# A helical minibinder against a sensor histidine kinase

The surface this binder covers is a stretch of neighbouring helices and an adjoining loop, where alanines, leucines and tyrosines are bordered by charged side chains. It belongs to a sensor histidine kinase from Actinomycetes, and the sequence may represent a single domain. The complexes described here are computer models, and every binding outcome is predicted from them rather than measured.

Target: EIRELARGLHPSVLSERGLVKALEALVLSAAVPVDLQTEDGPGPDLPEPIGAAAYYVVAEGLANTHKHAGASRVVIRTSTEGETLVVEVFDDGVGGADQEGSGLRGLADRVEALGGTLALESPVGGGTRLVARVPLA

Starting binder: SEYDDYQGIFILNLLKIGANAVFMKEDAEEGSEKAKKSIERNFKLAVENAKKAREALDKMIELLQ

The two are predicted to dock like this:
């Protein structure tokens, strides 16, 4: 679990560039148009494990979007609500995603290890919304 | 399914390779010695990510048979 976070995001990418730049690079590699909204997100002093988790949530959310046909657009938002980082990945695809998949289960485990939660809403025909909430303190 | 799990791994690593490429392009435009070392590091990461994508793809192909 911790090894997968280290493998999935090299610490130097985040430490050198910060979360916003890392997300921008990831989004540019996507095959679907992405609206990346980070203006309400955390400042530059984000603890590295929390930044890595946020990056991993977005990467897994984008991979899930690309795996399932039908999305024409993705919205990714980072925001801070009080003492909580909120990372959202929404696509307008066919829905029906299952949190029991090994990627999303592993992601939930990692978010929970930081004291956070991961929620998935993916009604058939209603797109997919993945939301991670991670304490900053 | 097992196939869907490997497909997810394959796609994830392709996205990571794309991000590696974006950083290498930005670093090449900067041209400093720090940027040169970052290019080398990102290339090494891209190779590692490509290996993982290939392994996932091999598993997907195996499962179709």
């Amino acid at each position: 679990e911790i090894r997968e976070l280290a493998r999935g995001l090299h610490p130097s990418v985040l430490s050198e560039r910060g979360l916003v730049k890392a997300l921008e690079a990831l989004v540019l590699s996507a095959a679907v148009p992405v609206d990346l909204q980070t203006e309400d997100g955390p400042g530059p002093d984000l603890p590295e494990p929390i930044g890595a988790a946020a990056y991993y949530v977005v990467a897994e959310g984008l991979a899930n979007t690309h795996k399932h046909a039908g999305a024409s657009r993705v919205v990714i938002r980072t925001s801070t609500e009080g003492e909580t980082l909120v990372v959202e990945v929404f696509d307008d695809g066919v829905g029906g995603a299952d949190q029991e998949g090994s990627g999303l289960r592993g992601l939930a485990d990692r978010v929970e290890a930081l004291g956070g939660t991961l929620a998935l809403e993916s009604p058939v025909g209603g797109g997919t919304r993945l939301v991670a909430r991670v304490p900053l303190a | 399914s097992e196939y869907d799990d490997y497909q997810g791994i394959f796609i994830l690593n392709l996205l990571k390779i794309g991000a590696n490429a974006v950083f290498m392009k930005e670093d090449a435009e900067e041209g400093s010695e720090k940027a040169k070392k970052s290019i080398e590091r990102n290339f090494k990461l891209a190779v590692e990510n490509a290996k993982k994508a290939r392994e996932a793809l091999d598993k997907m192909i195996e499962l179709l048979q």

The binder has 65 residues and two helices. The first lies along the target, from target Lys67 to target Arg17, while the second meets the region around target Arg7, His10 and Glu16. Each variant carries several swaps in the binder and is compared with the parent, the best design up to that point.

## Ile9Asp, Asn20Leu, Lys52Leu

With aspartate in place of Ile9, leucine in place of Asn20 and leucine in place of Lys52, the modelled interface improves. Binder Lys52 sits near target Arg7, positive beside positive, whereas leucine packs against target Arg3, Ala6 and Arg7. Relief of that repulsion is a plausible reason, though the swaps are not separated. Binder Leu20 only grazes target His10 and Val13, and position 9 has no lasting contact with either side chain. This variant becomes the parent.

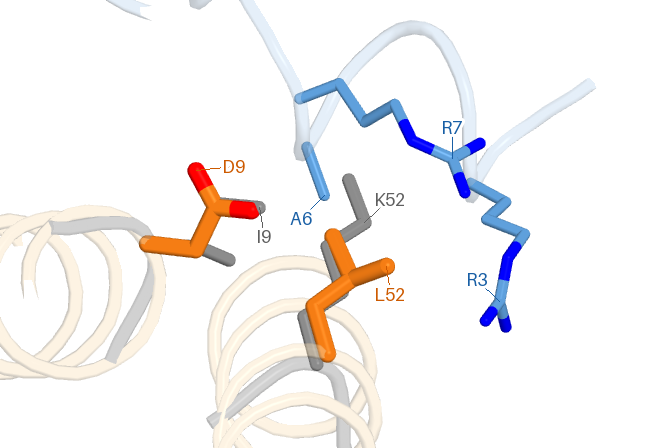
Binder Lys52Leu and Ile9Asp with target Arg3, Ala6 and Arg7, showing old side chains in gray, new ones in orange and target residues in blue. These views use one predicted model apiece and draw its polar contacts as dashes; the description keeps to bonds found in a majority of the models.

## Ile11Leu, Gly18Asp, Ala19Glu, Val22Ala

Leucine in place of Ile11, aspartate in place of Gly18, glutamate in place of Ala19 and alanine in place of Val22 are predicted to be very damaging. No reliable binding mode emerges. In the parent, Ala19 and Val22 cover target Ala25, Leu26 and Leu28, and Gly18 skims target Ser29. Bringing acids to this largely nonpolar patch is probably costly, and reshaping binder Ile11 against target Ala63, His66 and Lys67 may contribute.

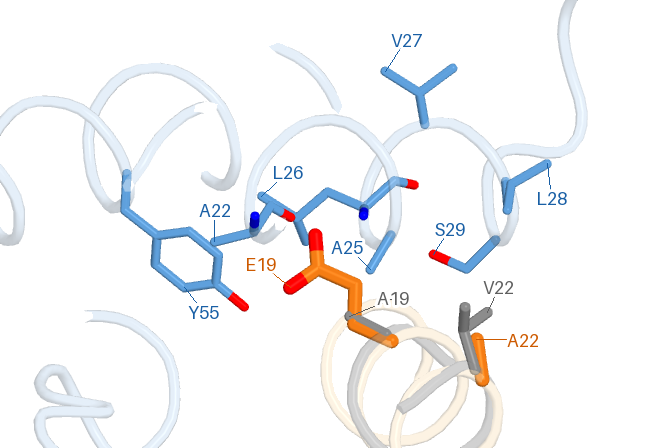
Ala19Glu and Val22Ala, laid onto the parent's pose, with target Ala25, Leu26, Leu28 and Ser29.

## Gly8Asp, Leu52Asp

Aspartate in place of both Gly8 and Leu52 gives a large predicted loss, and the binder shifts on the target. Salt bridges form, from binder Asp8 to target Lys67 and from binder Asp52 to target Arg3. However, Asp8 also approaches the like charge of target Glu60, and position 52 gives up its packing on target Ala6 and Arg7. The new ion pairs apparently cannot pay for this.

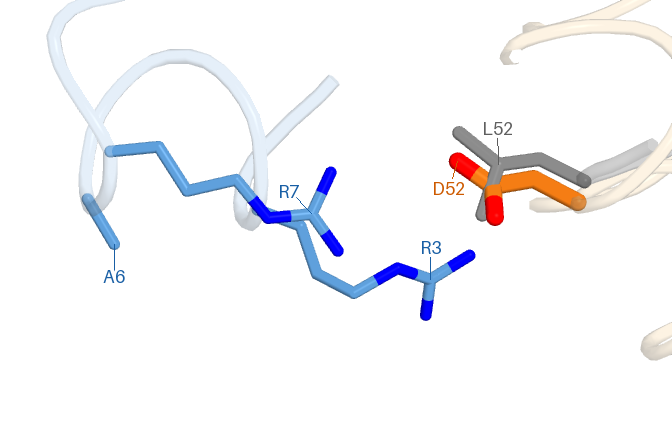
Leu52Asp with target Arg3, Ala6 and Arg7.

## Lys16Phe, Lys25Glu

The variant with phenylalanine in place of Lys16 and glutamate in place of Lys25 is expected to be a much stronger binder. The lysine at 16 hydrogen-bonds to the backbone of target Ala6 and Arg7. The ring instead settles among target Arg7, Gly8, Leu26, Tyr55, Tyr56 and Ala59, a mostly hydrophobic and aromatic hollow. Position 25 stays clear of the target, so burial of the ring is the likelier cause, even though the second helix sheds some contacts. Both swaps carry forward.

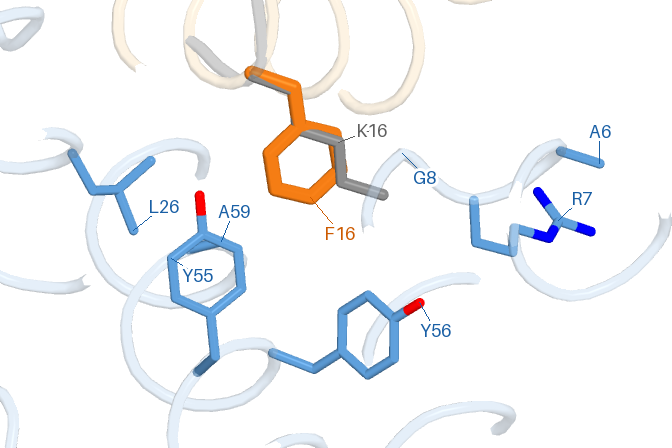
Lys16Phe with target Arg7, Gly8, Leu26, Tyr55, Tyr56 and Ala59.

## Asp9Tyr, Leu15Gln, Phe16Val

Tyrosine in place of Asp9, glutamine in place of Leu15 and valine in place of Phe16 are predicted to impair binding severely. The model cannot place the binder with confidence. Parent Asp9 hardly reaches the target, so suspicion falls on the other two: glutamine brings a polar amide to where leucine meets target Leu62 and Ala63, and valine is probably too short for the hollow.

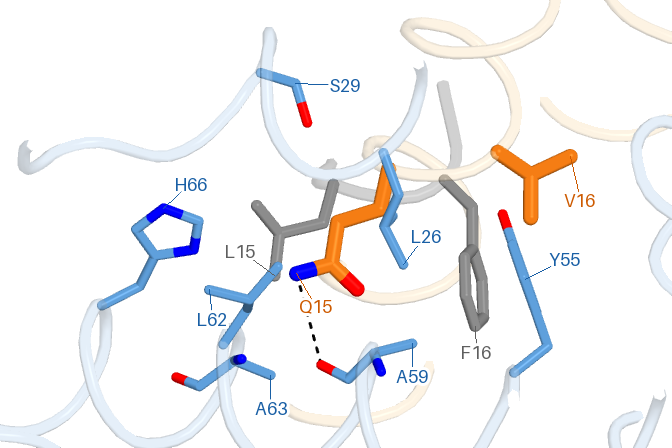
Leu15Gln and Phe16Val with target Leu26, Tyr55, Ala59, Leu62 and Ala63.

## Leu15Met, Glu26Asn, Leu45Ala

A large predicted loss follows from methionine in place of Leu15, asparagine in place of Glu26 and alanine in place of Leu45. There is no trustworthy complex to inspect. Asparagine cannot keep binder Glu26's salt bridge to target Arg17, and methionine is more flexible than the leucine it replaces. Parent Leu45 only brushes target His10 and Val13, but might also support the binder's own fold.

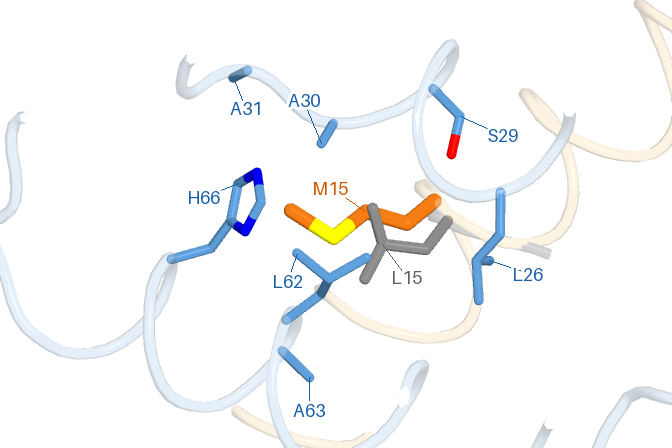
Leu15Met, laid onto the parent's pose, with target Ser29, Leu62 and Ala63.

## Gln7Val, Leu12Phe, Leu15Met, Asn49His

With valine in place of Gln7, phenylalanine in place of Leu12, methionine in place of Leu15 and histidine in place of Asn49, the modelled interface deteriorates. Binder Phe12 reaches beyond target Ala59 and Ala63 to Glu60, Arg3, Ala6 and Arg7, and binder His49 meets target Ala6 and Leu9. Yet hydrogen bonds disappear between binder Asp4 and target Lys67, binder Asp5 and target Ser102, and position 15 and target Ser29. The bulky ring may be prying the start of the helix away. Binder Met15 still packs, so methionine alone need not abolish docking.

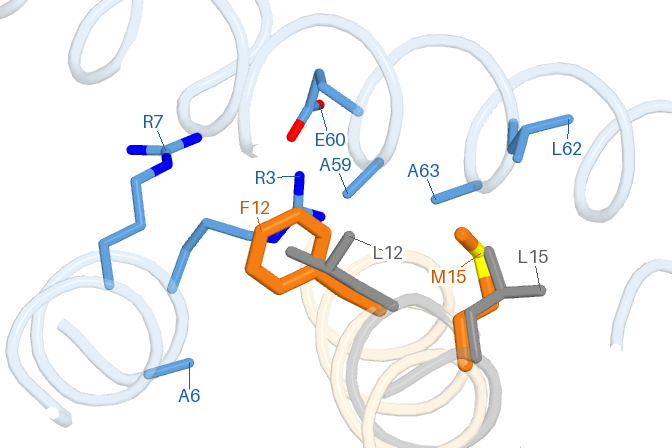
Leu15Met and Leu12Phe with target Arg7, Ala59, Glu60, Leu62 and Ala63.

## Phe16Trp, Val22Ala

Tryptophan in place of Phe16, together with alanine in place of Val22, is expected to make a weaker binder. The indole hydrogen-bonds to target Tyr55 and reaches target Ala6 and His10, but loses target Gly8 and Leu26. The alanine keeps target Ala25 and falls short of target Leu28. Either loss of packing could be responsible.

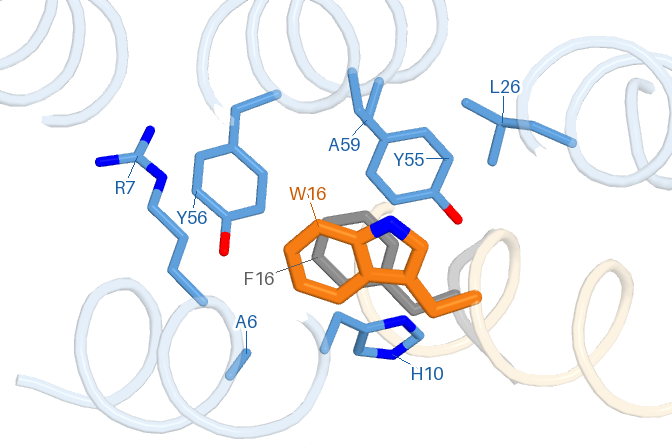
Phe16Trp with target His10, Leu26, Tyr55, Tyr56 and Ala59.

## Phe23Ala, Leu45Glu

Alanine in place of Phe23 and glutamate in place of Leu45 are predicted to be highly damaging, leaving no convincing docked arrangement. The parent's ring spans target Val13, Arg17, Lys21, Ala22 and Ala25, a shelf that a methyl group cannot cover. That seems the main problem, although the new charge at 45 may add to it.

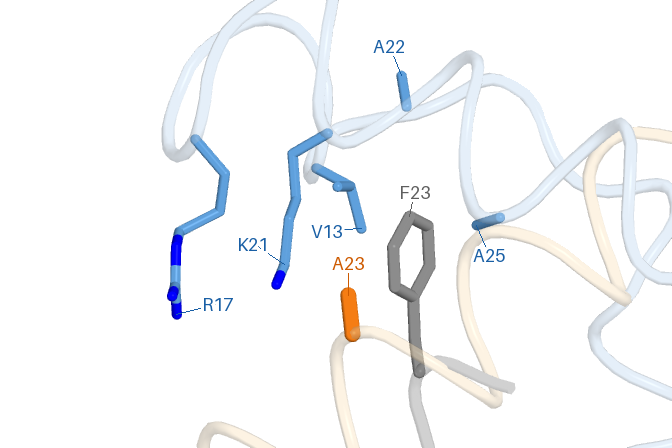
Phe23Ala with target Val13, Arg17, Lys21, Ala22 and Ala25.

## Gln7Glu, Val22Thr, Asn49His, Leu52Asn

Glutamate in place of Gln7, threonine in place of Val22, histidine in place of Asn49 and asparagine in place of Leu52 bring a predicted loss. Binder Glu7 rests on target Lys67 without forming a salt bridge. Binder Thr22 loses target Leu28, and binder Asn52 lets go of target Ala6, which binder His49 now touches. Making two nonpolar contact residues polar probably weakens the edges of the interface.

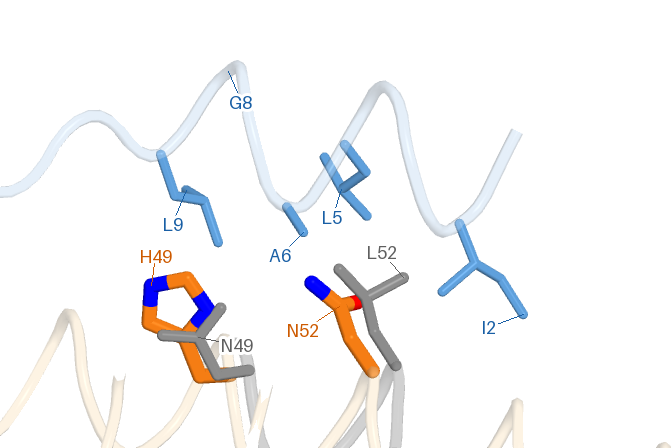
Asn49His and Leu52Asn with target Ala6, Gly8 and Leu9.

## Ile11Val, Ala19Val, Leu45Phe

Valine in place of both Ile11 and Ala19, with phenylalanine in place of Leu45, is predicted to be tolerated, with essentially no change. Binder Val11 keeps target Ala63 and His66 but loses Lys67. Binder Val19 holds target Ala25 and Leu26 and adds a backbone hydrogen bond to target Ser29, while binder Phe45 leans on target His10. These swaps preserve nonpolar character, and their effects may cancel. The parent stays.

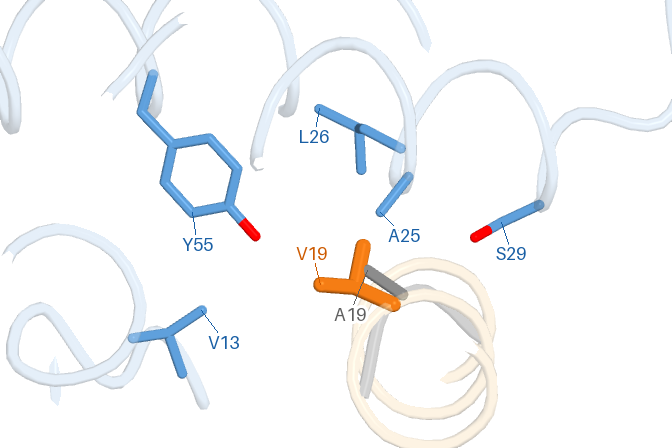
Ala19Val with target Ala25, Leu26 and Ser29.

## Asp9Phe, Leu12Val, Ala19Leu, Phe23Tyr

Phenylalanine in place of Asp9, valine in place of Leu12, leucine in place of Ala19 and tyrosine in place of Phe23 are predicted to be advantageous. Binder Phe9 picks up target Ile2, and the smaller Val12 keeps only target Ala59. Binder Leu19 extends to target Ala22 and Tyr55, while binder Tyr23 stays on the shelf and hydrogen-bonds to the backbone of target Ala22.

The neighbours rearrange too: binder Leu15 now lies against target Leu26 and Ser29, and binder Phe16 against target His10, Val13, Leu14 and Tyr55. The gain may come from this repacking as a whole, and all four swaps enter the new parent.

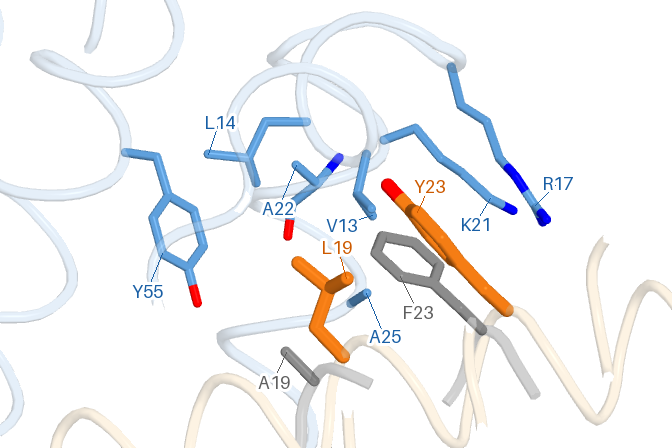
Phe23Tyr and Ala19Leu with target Val13, Arg17, Ala22, Ala25 and Tyr55.

## Phe9Lys, Phe16Tyr, Leu45Thr

With lysine in place of Phe9, tyrosine in place of Phe16 and threonine in place of Leu45, the modelled interface deteriorates sharply. The lysine abandons target Ile2, and the threonine scarcely reaches target His10. Binder Tyr16 keeps target Tyr55 and gains Leu9, but loses His10, Val13 and Leu14, perhaps because its hydroxyl fits poorly there. The second helix also loses its hold on target Arg7.

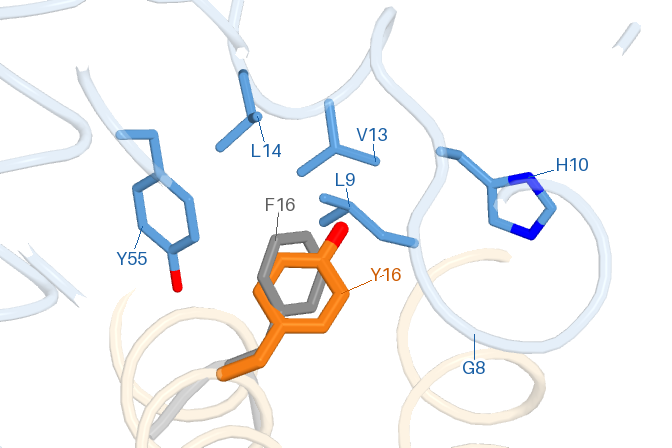
Phe16Tyr with target Leu9, His10, Val13, Leu14 and Tyr55.

## Asp5Glu, Val12Leu, Tyr23Leu

A far weaker binder is expected from glutamate in place of Asp5, leucine in place of Val12 and leucine in place of Tyr23. Its placement on the target is uncertain. The longer acid may misalign the hydrogen bonds to target Ser102, and leucine at 23 offers neither a flat ring nor a hydroxyl. Leucine at 12 serves in earlier parents, though it could fit less well after the repacking.

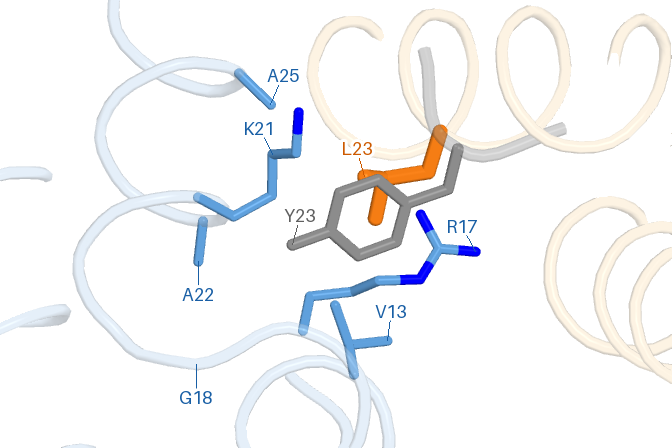
Tyr23Leu with target Val13, Arg17, Lys21, Ala22 and Ala25.

## Glu2Tyr, Asp4Ile, Ile11Phe, Asn42Ser

Tyrosine in place of Glu2, isoleucine in place of Asp4, phenylalanine in place of Ile11 and serine in place of Asn42 produce a large predicted loss. No dependable complex results. Parent Glu2 and Asn42 make little or no contact. More likely culprits are removal of binder Asp4's salt bridge to target Lys67 and crowding by a ring against target Ala63 and His66.

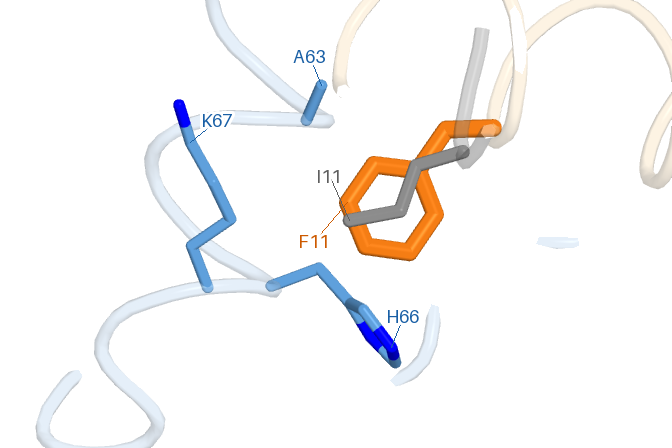
Ile11Phe, laid onto the parent's pose, with target Ala63, His66 and Lys67.

## Asp5Glu, Tyr23Phe, Leu45Glu, Asn49His

Glutamate in place of both Asp5 and Leu45, phenylalanine in place of Tyr23 and histidine in place of Asn49 are predicted to impair binding greatly. Hydrogen bonds vanish from position 5 to target Ser102, from 23 to target Ala22, and from 49 to target Gly8 and His10. Binder Glu45 finds target Ser12, but binder Phe16 slips off target Val13 and Leu14. Since binder Phe23 still covers the shelf, the damage probably reflects the combined loss of polar anchors and central packing.

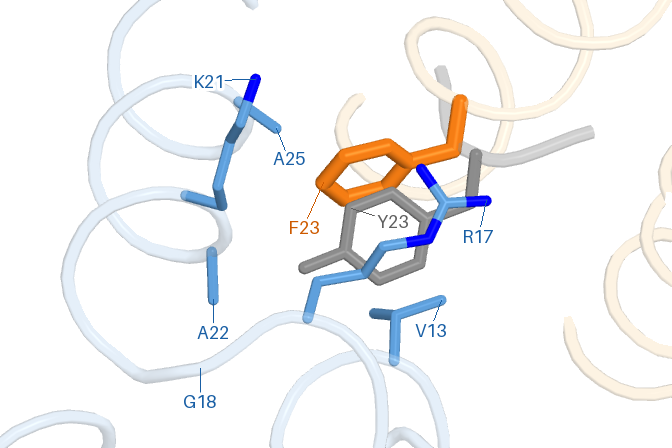
Tyr23Phe with target Val13, Arg17, Lys21, Ala22 and Ala25.

## Glu2Tyr, Phe16Tyr, Arg41Lys, Leu52Glu

Tyrosine in place of both Glu2 and Phe16, lysine in place of Arg41 and glutamate in place of Leu52 are predicted to be severely damaging. The model settles on no credible arrangement. The hydroxyl at 16 is again suspect, but lysine may also alter the salt bridge to target Glu16, and glutamate replaces the leucine resting on target Arg7.

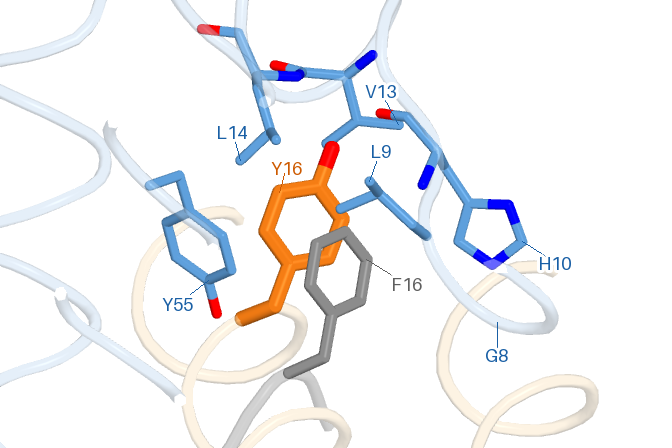
Phe16Tyr, laid onto the parent's pose, with target His10, Val13, Leu14 and Tyr55.

## Asp5Asn, Leu20Tyr, Tyr23Ile, Glu26Thr

The variant with asparagine in place of Asp5, tyrosine in place of Leu20, isoleucine in place of Tyr23 and threonine in place of Glu26 is expected to bind much more weakly. It cannot be docked with confidence. It lacks both the ring on the shelf and the acid that pairs with target Arg17 and Lys21, which plausibly releases that end of the helix. The bulk added near target Val13 and the changed partner for target Ser102 cannot be judged separately.

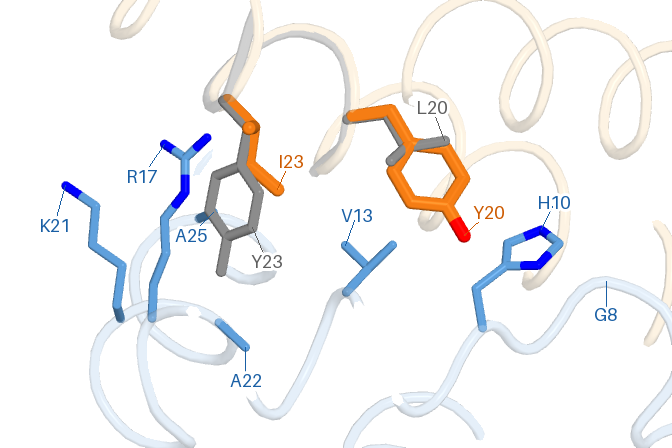
Tyr23Ile and Leu20Tyr, laid onto the parent's pose, with target Val13, Arg17, Lys21 and Ala25.

## The best design

The best design is the variant that introduces Phe9, Val12, Leu19 and Tyr23 while inheriting Phe16, Leu20, Glu25 and Leu52. Its interface is modelled with confidence, and it is predicted to bind far better than the starting design.

Final binder: SEYDDYQGFFIVNLLFIGLLAVYMEEDAEEGSEKAKKSIERNFKLAVENAKLAREALDKMIELLQ

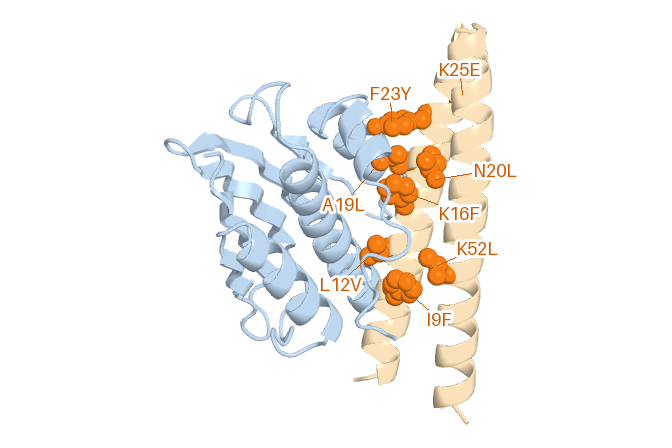
The whole final complex, with the target pale blue, the binder pale orange and side chains that differ from the start as orange spheres.

## What this target wants

The predictions favor a nonpolar stripe along the binder's first helix. At its centre, phenylalanine at 16 meets target His10, Val13, Leu14 and Tyr55. An aromatic at 23, tyrosine in the best design, covers the shelf beside target Arg17 and Lys21. Aliphatic side chains at 11, 12, 15, 19 and 22 fill in around them, and phenylalanine at 9 reaches target Ile2.

Polar partners are favored at the margins: binder Asp4 for target Lys67, binder Asp5 for target Ser102, and binder Glu26 and Asp27 for target Arg17. On the second helix, Arg41 pairs with target Glu16, Asn49 hydrogen-bonds to target Gly8 and His10, and Leu52 and Glu55 hold target Arg7. A hydrophobic residue at 45 rests on target His10.

The predictions argue against polar groups at 15, 19 or 22, rings at 11 or 12, nonaromatic residues at 23, charge at 45 or 52, and any of the tested alternatives to phenylalanine at 16. Because every variant combines swaps, these preferences are inferences, and they are firmest where a pattern recurs, as at 16 and 23.